Engineer: The target is a bacterial DUF2630 domain-containing protein, possibly just one domain of it.

Target sequence: MDLDEIITTIVAYEQEREAIYEDSKVTPEEHPRLAFLEAELPKLWDLRRRLEAAKAAGLSNIPVPPPDDPSKMIG

Starting minibinder, 80 residues: QKKEKKRDLAFEIGLLIDSFLDRFEFTIQRAFKKIQEAAGSGGSGSKARKILRRLLRMMARDLKKFVKKLISLIIRLISA

The two are predicted to dock like this:
């Protein structure tokens, strides 16, 4: 999933969440789609920032994962 | 290894803050656009109030999740 696709998905999901909230008193506990959107949106915004950081570092379309691999384990 | 774990957590905290501010700005910009459109159509204050109520509900939920996650990361950083 490249940066343009992520941005497009974020916009679509945020607009869908807005439309659901137009119906007053809806909560994620009562609305499975809203629960999905509110779980996914933070992940997409986080991924967007990670891909932008990778692009700025010269790494094209490859996310840079946080370094917590076993070779850096706390001894 | 302890120094590297603290650096990783500090990076994750910065990323969380930046991502939340992006979402916050996006939500506000969309709300203002919708309020401006409602005013331009000669709409009543009722539509603007609905947009503001929706914005406040969305922002309150986003802020609560952000604060919980931020506190969790800060506790991990202090404990590292």

What is the site like?

Analyst: It is mostly helical, with the target's acidic Glu14, Glu18, Glu22 and Glu38, aromatic Tyr21 and Trp45, basic Arg17 and Arg48 to Arg50, and a loop carrying Ser24 and Val26. Two binder helices face it. All structures here, and all verdicts on binding, are computed rather than measured.

Engineer: Each variant edits the template, our best binder so far. Asp18 in binder helix 1 touches target Arg49; Arg54 in helix 2 touches target Glu18 and Tyr21 and salt-bridges Glu22. Would p.Asp18Gly with p.Arg54Thr be a gain or a loss?

Analyst: Neither, by prediction, so the template stays. Gly18 hydrogen-bonds to Arg49 through its backbone, and Thr54 still touches Tyr21 and Glu22, perhaps offsetting the lost bridge.

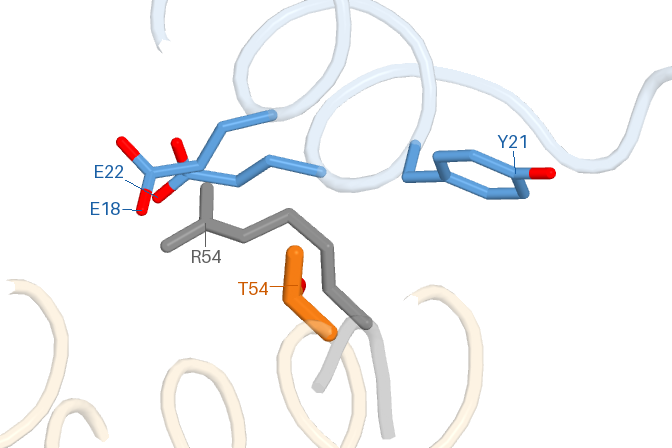
p.Arg54Thr beside target Glu18, Tyr21 and Glu22, with the old side chain gray, the new orange and target residues blue. Each close-up shows one of several predicted models, with close polar atoms joined by dashes; the text counts only contacts that most of the models share.

Engineer: Arg23, in helix 1, bridges target Glu14 and lies against Trp45, near Arg17. Could p.Arg23Lys give a tighter hold?

Analyst: No, a far looser predicted hold. Lys23 keeps those neighbors, but the binder shifts, and its Glu12 and Leu15 leave target Arg50. Arginine's broad, flat tip may seat the helix better.

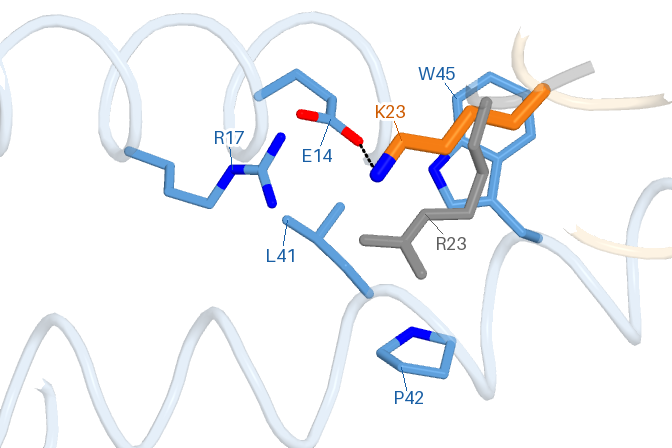
p.Arg23Lys with target Glu14, Arg17 and Trp45.

Engineer: Arg30, in helix 1, touches target Gln15 and bridges Glu18. Arg61, in helix 2, hydrogen-bonds to target Tyr21, touches Pro28 and bridges Glu38. Is binding worse or better with p.Arg30Leu and p.Arg61Leu?

Analyst: Better, the prediction says, and both enter the template. Leu30 meets Glu18 and Leu61 meets Tyr21, while binder Arg54 now bridges Glu18 and Leu55 touches it. Nonpolar packing may outweigh the lost bridges, though neither edit can take the credit alone.

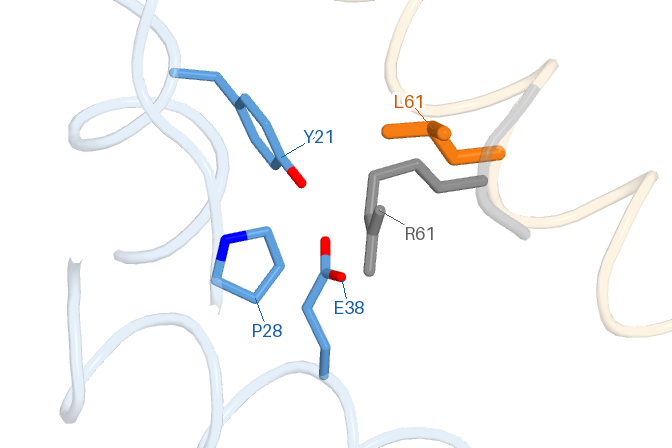
p.Arg61Leu with target Tyr21, Pro28 and Glu38.

Engineer: So Leu30 and Arg54 both contact target Glu18. Does p.Leu30Arg with p.Arg54Thr leave binding intact?

Analyst: No, it impairs predicted binding. Arg30 regains its bridge, but Thr54 and binder Leu55 lose Glu18. That packing may matter, although the two edits cannot be separated here.

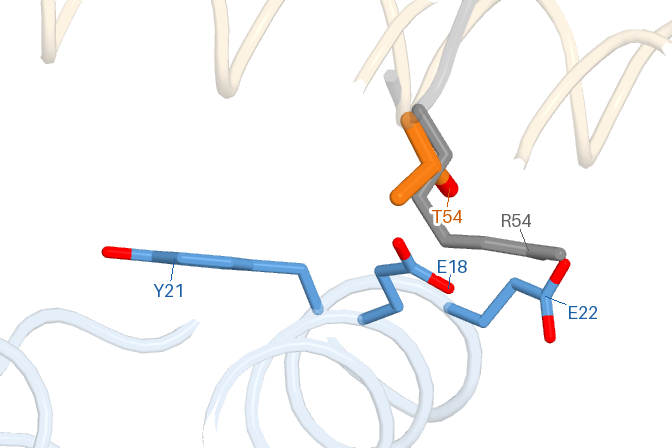
p.Arg54Thr with target Glu18, Tyr21 and Glu22.

Engineer: Leu15, in helix 1, rests against target Arg49 and Arg50; Lys65, in helix 2, bridges target Glu38. Briefly: p.Leu15Trp plus p.Lys65Ile, and binding?

Analyst: They are expected to impair it. Trp15 also reaches target Ala53, but uncharged Ile65 only grazes Glu38. The ring's bulk or the missing bridge could be responsible.

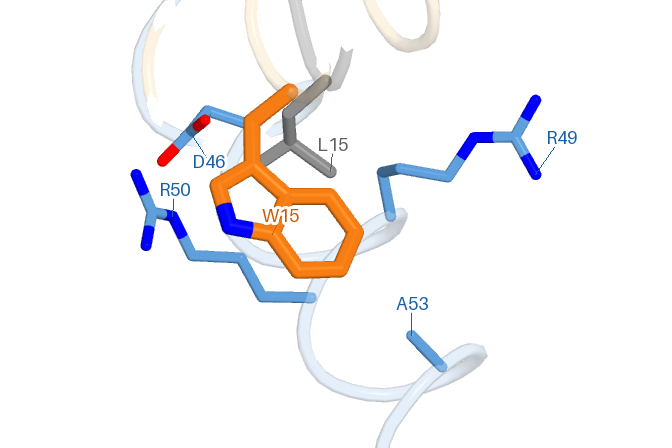
p.Leu15Trp with target Arg49, Arg50 and Ala53.

Engineer: Ser19, in helix 1, touches target Trp45, and Lys65 has that Glu38 bridge. Would p.Ser19Tyr with p.Lys65Arg be a gain or a loss?

Analyst: A large predicted loss, with no reliable placement of the binder. Arginine preserves the charge, so I suspect tyrosine crowds Trp45, but the pair cannot prove it.

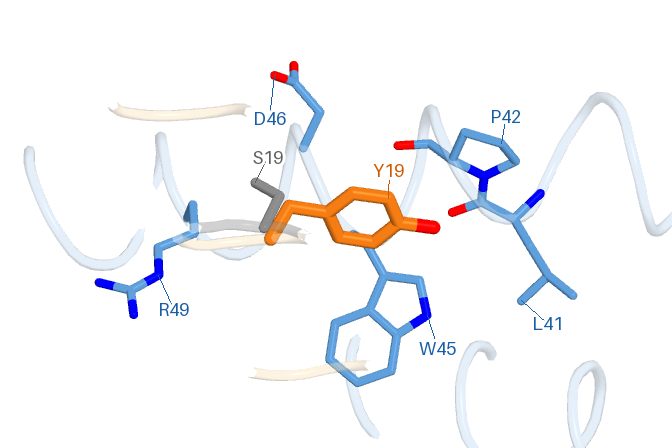
p.Ser19Tyr laid onto the template's pose, near target Pro42, Trp45 and Asp46.

Engineer: At that same Trp45 contact, could p.Ser19Pro tighten the hold?

Analyst: No, the modelled hold is far looser, and the binder's position is uncertain. Proline lacks a backbone amide hydrogen and probably disturbs the helix.

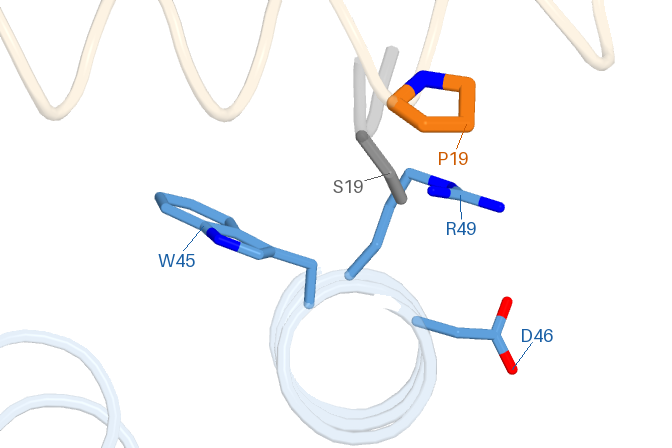
p.Ser19Pro with target Trp45, Asp46 and Arg49.

Engineer: Phe26, in helix 1, contacts target Val11, Glu14 and Trp45, while Leu15 meets Arg49 and Arg50. Worse or better with p.Leu15Val and p.Phe26Asn?

Analyst: Much worse, most likely; the prediction yields no dependable complex. Both side chains shrink and one turns polar, plausibly removing needed nonpolar surface.

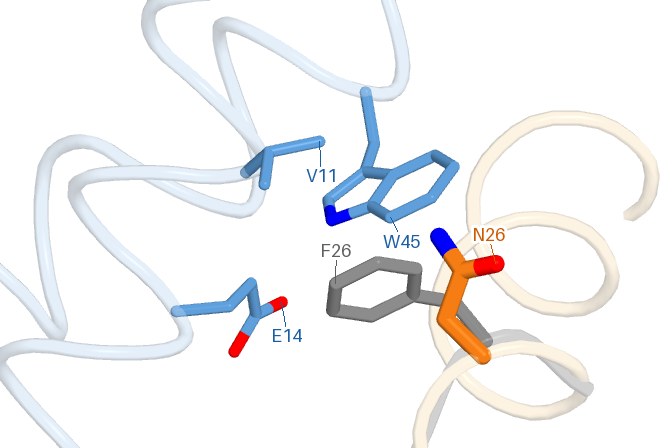
p.Phe26Asn laid onto the template's pose, near target Val11, Glu14 and Trp45.

Engineer: Asp22, in helix 1, touches target Trp45 and bridges Arg48 and Arg49. Does p.Asp22Ser leave binding intact?

Analyst: Yes, essentially untouched in the prediction, and the template keeps aspartate. Ser22 still meets Trp45, and binder Asp18 now bridges Arg49, which may compensate.

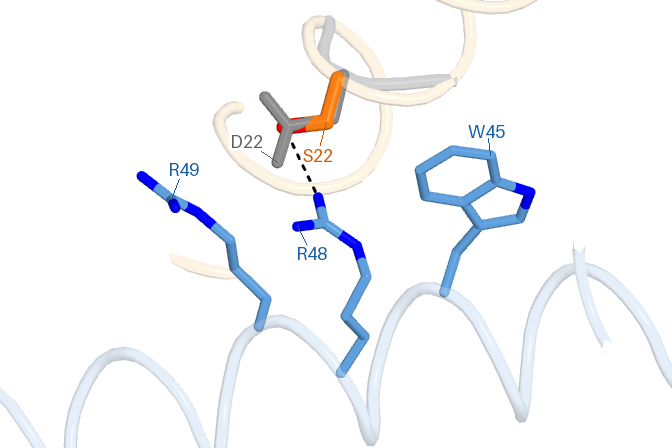
p.Asp22Ser with target Trp45, Arg48 and Arg49.

Engineer: Arg57, in helix 2, lies against target Tyr21 and hydrogen-bonds to the backbone of Ser24 and Val26. Briefly: p.Arg57Met and binding?

Analyst: It severely impairs computed binding. Met57 keeps Tyr21 but cannot donate those hydrogen bonds, suggesting that the loop is an important anchor.

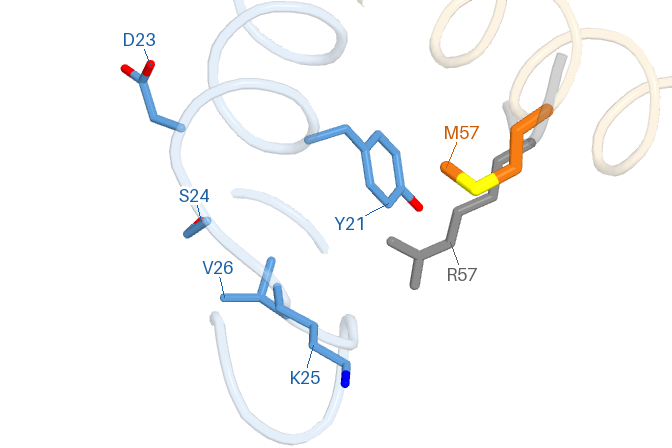
p.Arg57Met with target Tyr21, Ser24 and Val26.

Engineer: Back to Leu15, against target Arg49 and Arg50, and Ser19, against Trp45. Would p.Leu15Tyr with p.Ser19Ala be a gain or a loss?

Analyst: A large predicted loss, without a trustworthy binding geometry. The ring may fit poorly, or serine's hydroxyl may matter.

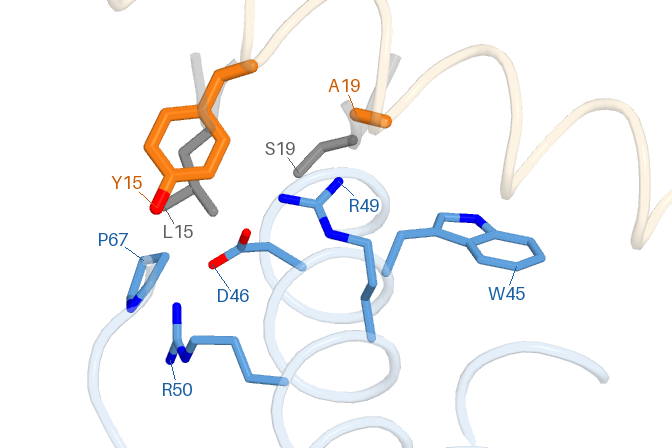
p.Leu15Tyr and p.Ser19Ala with target Trp45, Arg49 and Arg50.

Engineer: Lys34, in helix 1, bridges target Glu18. With Leu15 again changed beside those arginines, could p.Leu15Phe and p.Lys34Glu tighten the hold?

Analyst: No, a far looser hold is predicted, and no clear placement emerges. Glu34 would put negative charge beside Glu18, and the ring at 15 may add to the trouble.

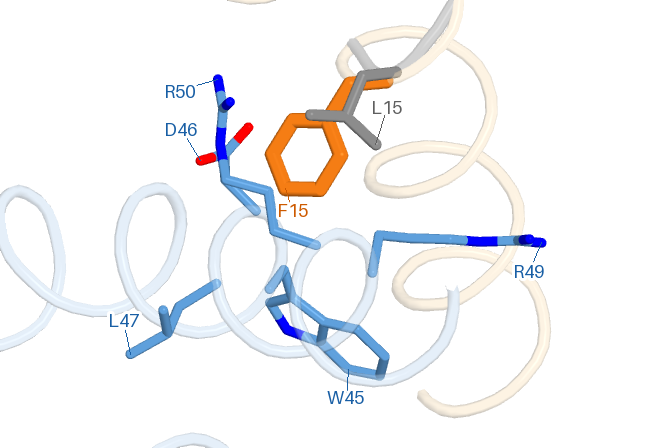
p.Leu15Phe laid onto the template's pose, near target Asp46, Arg49 and Arg50.

Engineer: Met58, in helix 2, spans target Arg17, Glu18 and Tyr21. Worse or better with p.Met58Val?

Analyst: Much worse, according to the prediction. Val58 reaches only Tyr21, and binder Lys34 loses its Glu18 bridge. Valine is probably too short to fill this space.

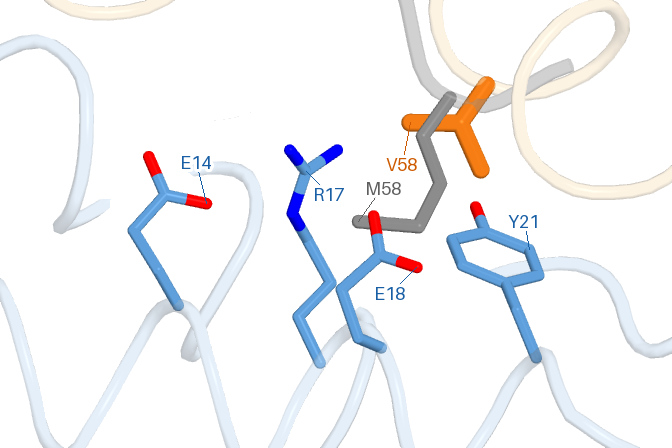
p.Met58Val with target Arg17, Glu18 and Tyr21.

Engineer: Leu15 still rests on target Arg49 and Arg50. Does p.Leu15Ile leave binding intact?

Analyst: Yes, and it improves predicted binding, so it joins the template. Ile15 has the same partners, so the contacts don't explain the gain. Its branching may fit the arginines' nonpolar stems better.

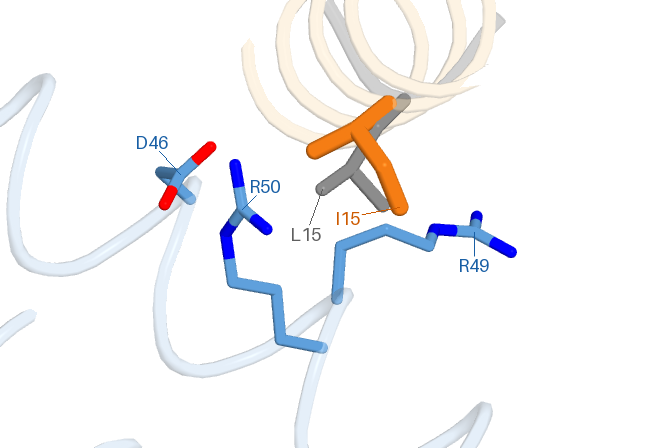
p.Leu15Ile with target Asp46, Arg49 and Arg50.

Engineer: Arg54 now bridges target Glu18 and touches Tyr21 and Glu22. Briefly: p.Arg54Thr alone, and binding?

Analyst: It badly impairs modelled binding. The binder shifts, putting Thr54 by target Glu14, Gln15 and Glu18, and pulling its Glu12 and Ile15 off Arg50. Arg54 may help fix the alignment, though the earlier pairing with p.Asp18Gly suggests this depends on context.

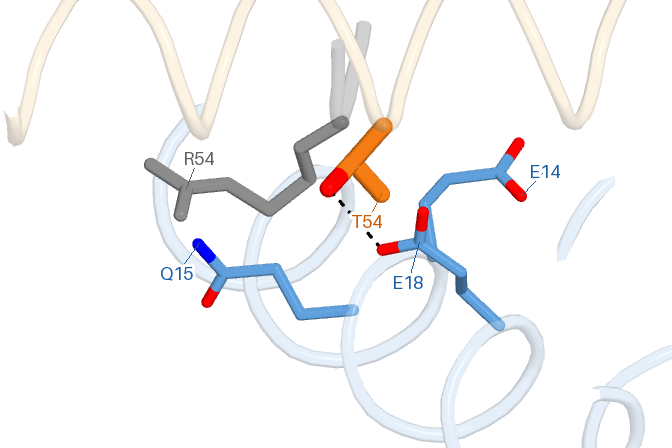
p.Arg54Thr with target Glu14, Gln15 and Glu18, the template laid onto the variant's pose.

Engineer: Arg23 still bridges target Glu14, beside Trp45 and Arg17. On this template, would p.Arg23Lys be a gain or a loss?

Analyst: A predicted loss. Lys23 stays near Trp45 and the like-charged Arg17 but misses Glu14. Since lysine fared poorly earlier even with that bridge, arginine's shape probably matters beyond its charge.

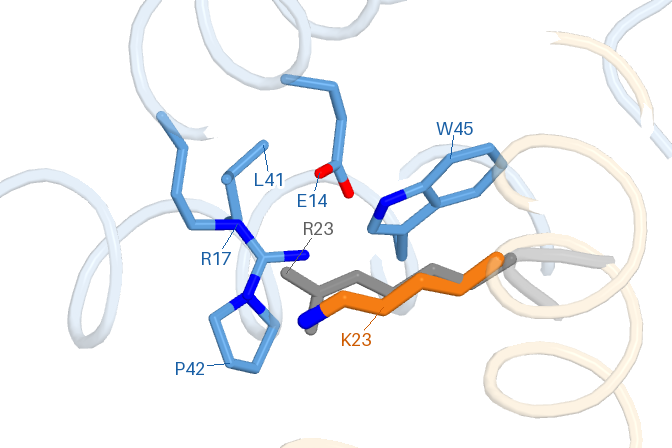
p.Arg23Lys beside target Glu14, Arg17 and Trp45.

Engineer: Lys34 and Arg54 both bridge target Glu18. Could p.Lys34Arg with p.Arg54Thr tighten the hold?

Analyst: No, the predicted hold stays similar, and the template stands. Arg34 bridges both Glu18 and Glu22, while Thr54 touches Tyr21 and Glu22. Given the large loss with p.Arg54Thr alone, Arg34 appears to compensate.

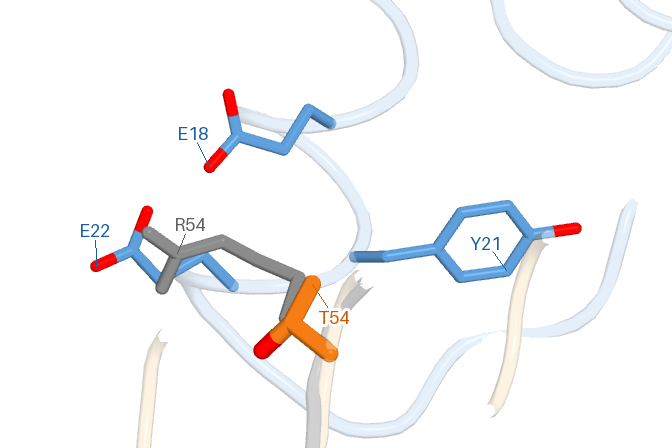
p.Arg54Thr with target Glu18, Tyr21 and Glu22, the template laid onto the variant's pose.

Engineer: Arg57 still contacts target Tyr21 and the loop backbone. Worse or better with p.Arg57Trp?

Analyst: Worse, the prediction indicates. Trp57 makes no loop hydrogen bonds and only brushes Tyr21, which binder Leu61 also loses. As with methionine, nonpolar bulk seems a poor substitute for arginine's donors.

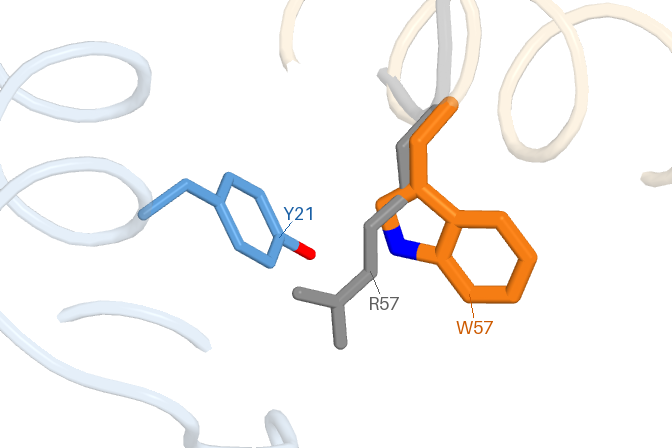
p.Arg57Trp with target Tyr21, the template laid onto the variant's pose.

Engineer: Which design comes out best overall?

Analyst: The one carrying p.Leu15Ile, p.Arg30Leu and p.Arg61Leu. It is predicted to bind far better than the start, with a confidently modelled interface.

Final sequence: QKKEKKRDLAFEIGILIDSFLDRFEFTIQLAFKKIQEAAGSGGSGSKARKILRRLLRMMALDLKKFVKKLISLIIRLISA

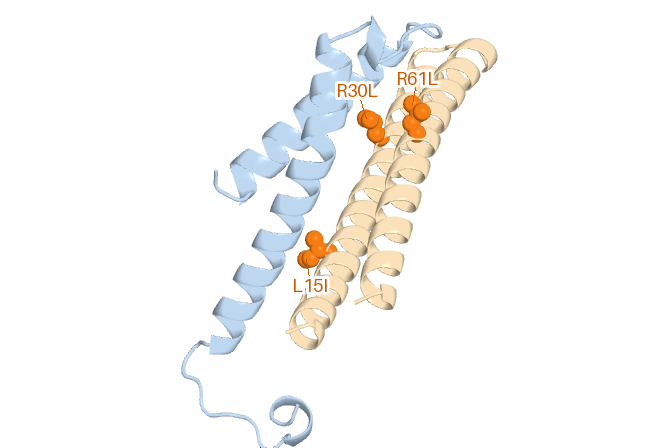
The final complex, with the target pale blue, the binder pale orange and the side chains at 15, 30 and 61 as orange spheres.

Engineer: What does this target want from a binder?

Analyst: The predictions favor nonpolar side chains of suitable shape: binder Ile15 against target Arg49 and Arg50, Met58 across Arg17, Glu18 and Tyr21, and the Leu30 and Leu61 pair against Glu18 and Tyr21. They favor arginine at binder 23 for target Glu14 and Trp45, at 57 for the loop backbone, and at 54 or 34 for Glu18. Binder Ser19 and Phe26 beside target Trp45 also look worth keeping, while Asp22 tolerates serine.

They disfavor proline at binder 19, lysine at 23, methionine or tryptophan at 57, and valine at 58. Aromatics at 15, tyrosine at 19, asparagine at 26, glutamate at 34 and changes at 65 are suspect too, though each appears only alongside another edit.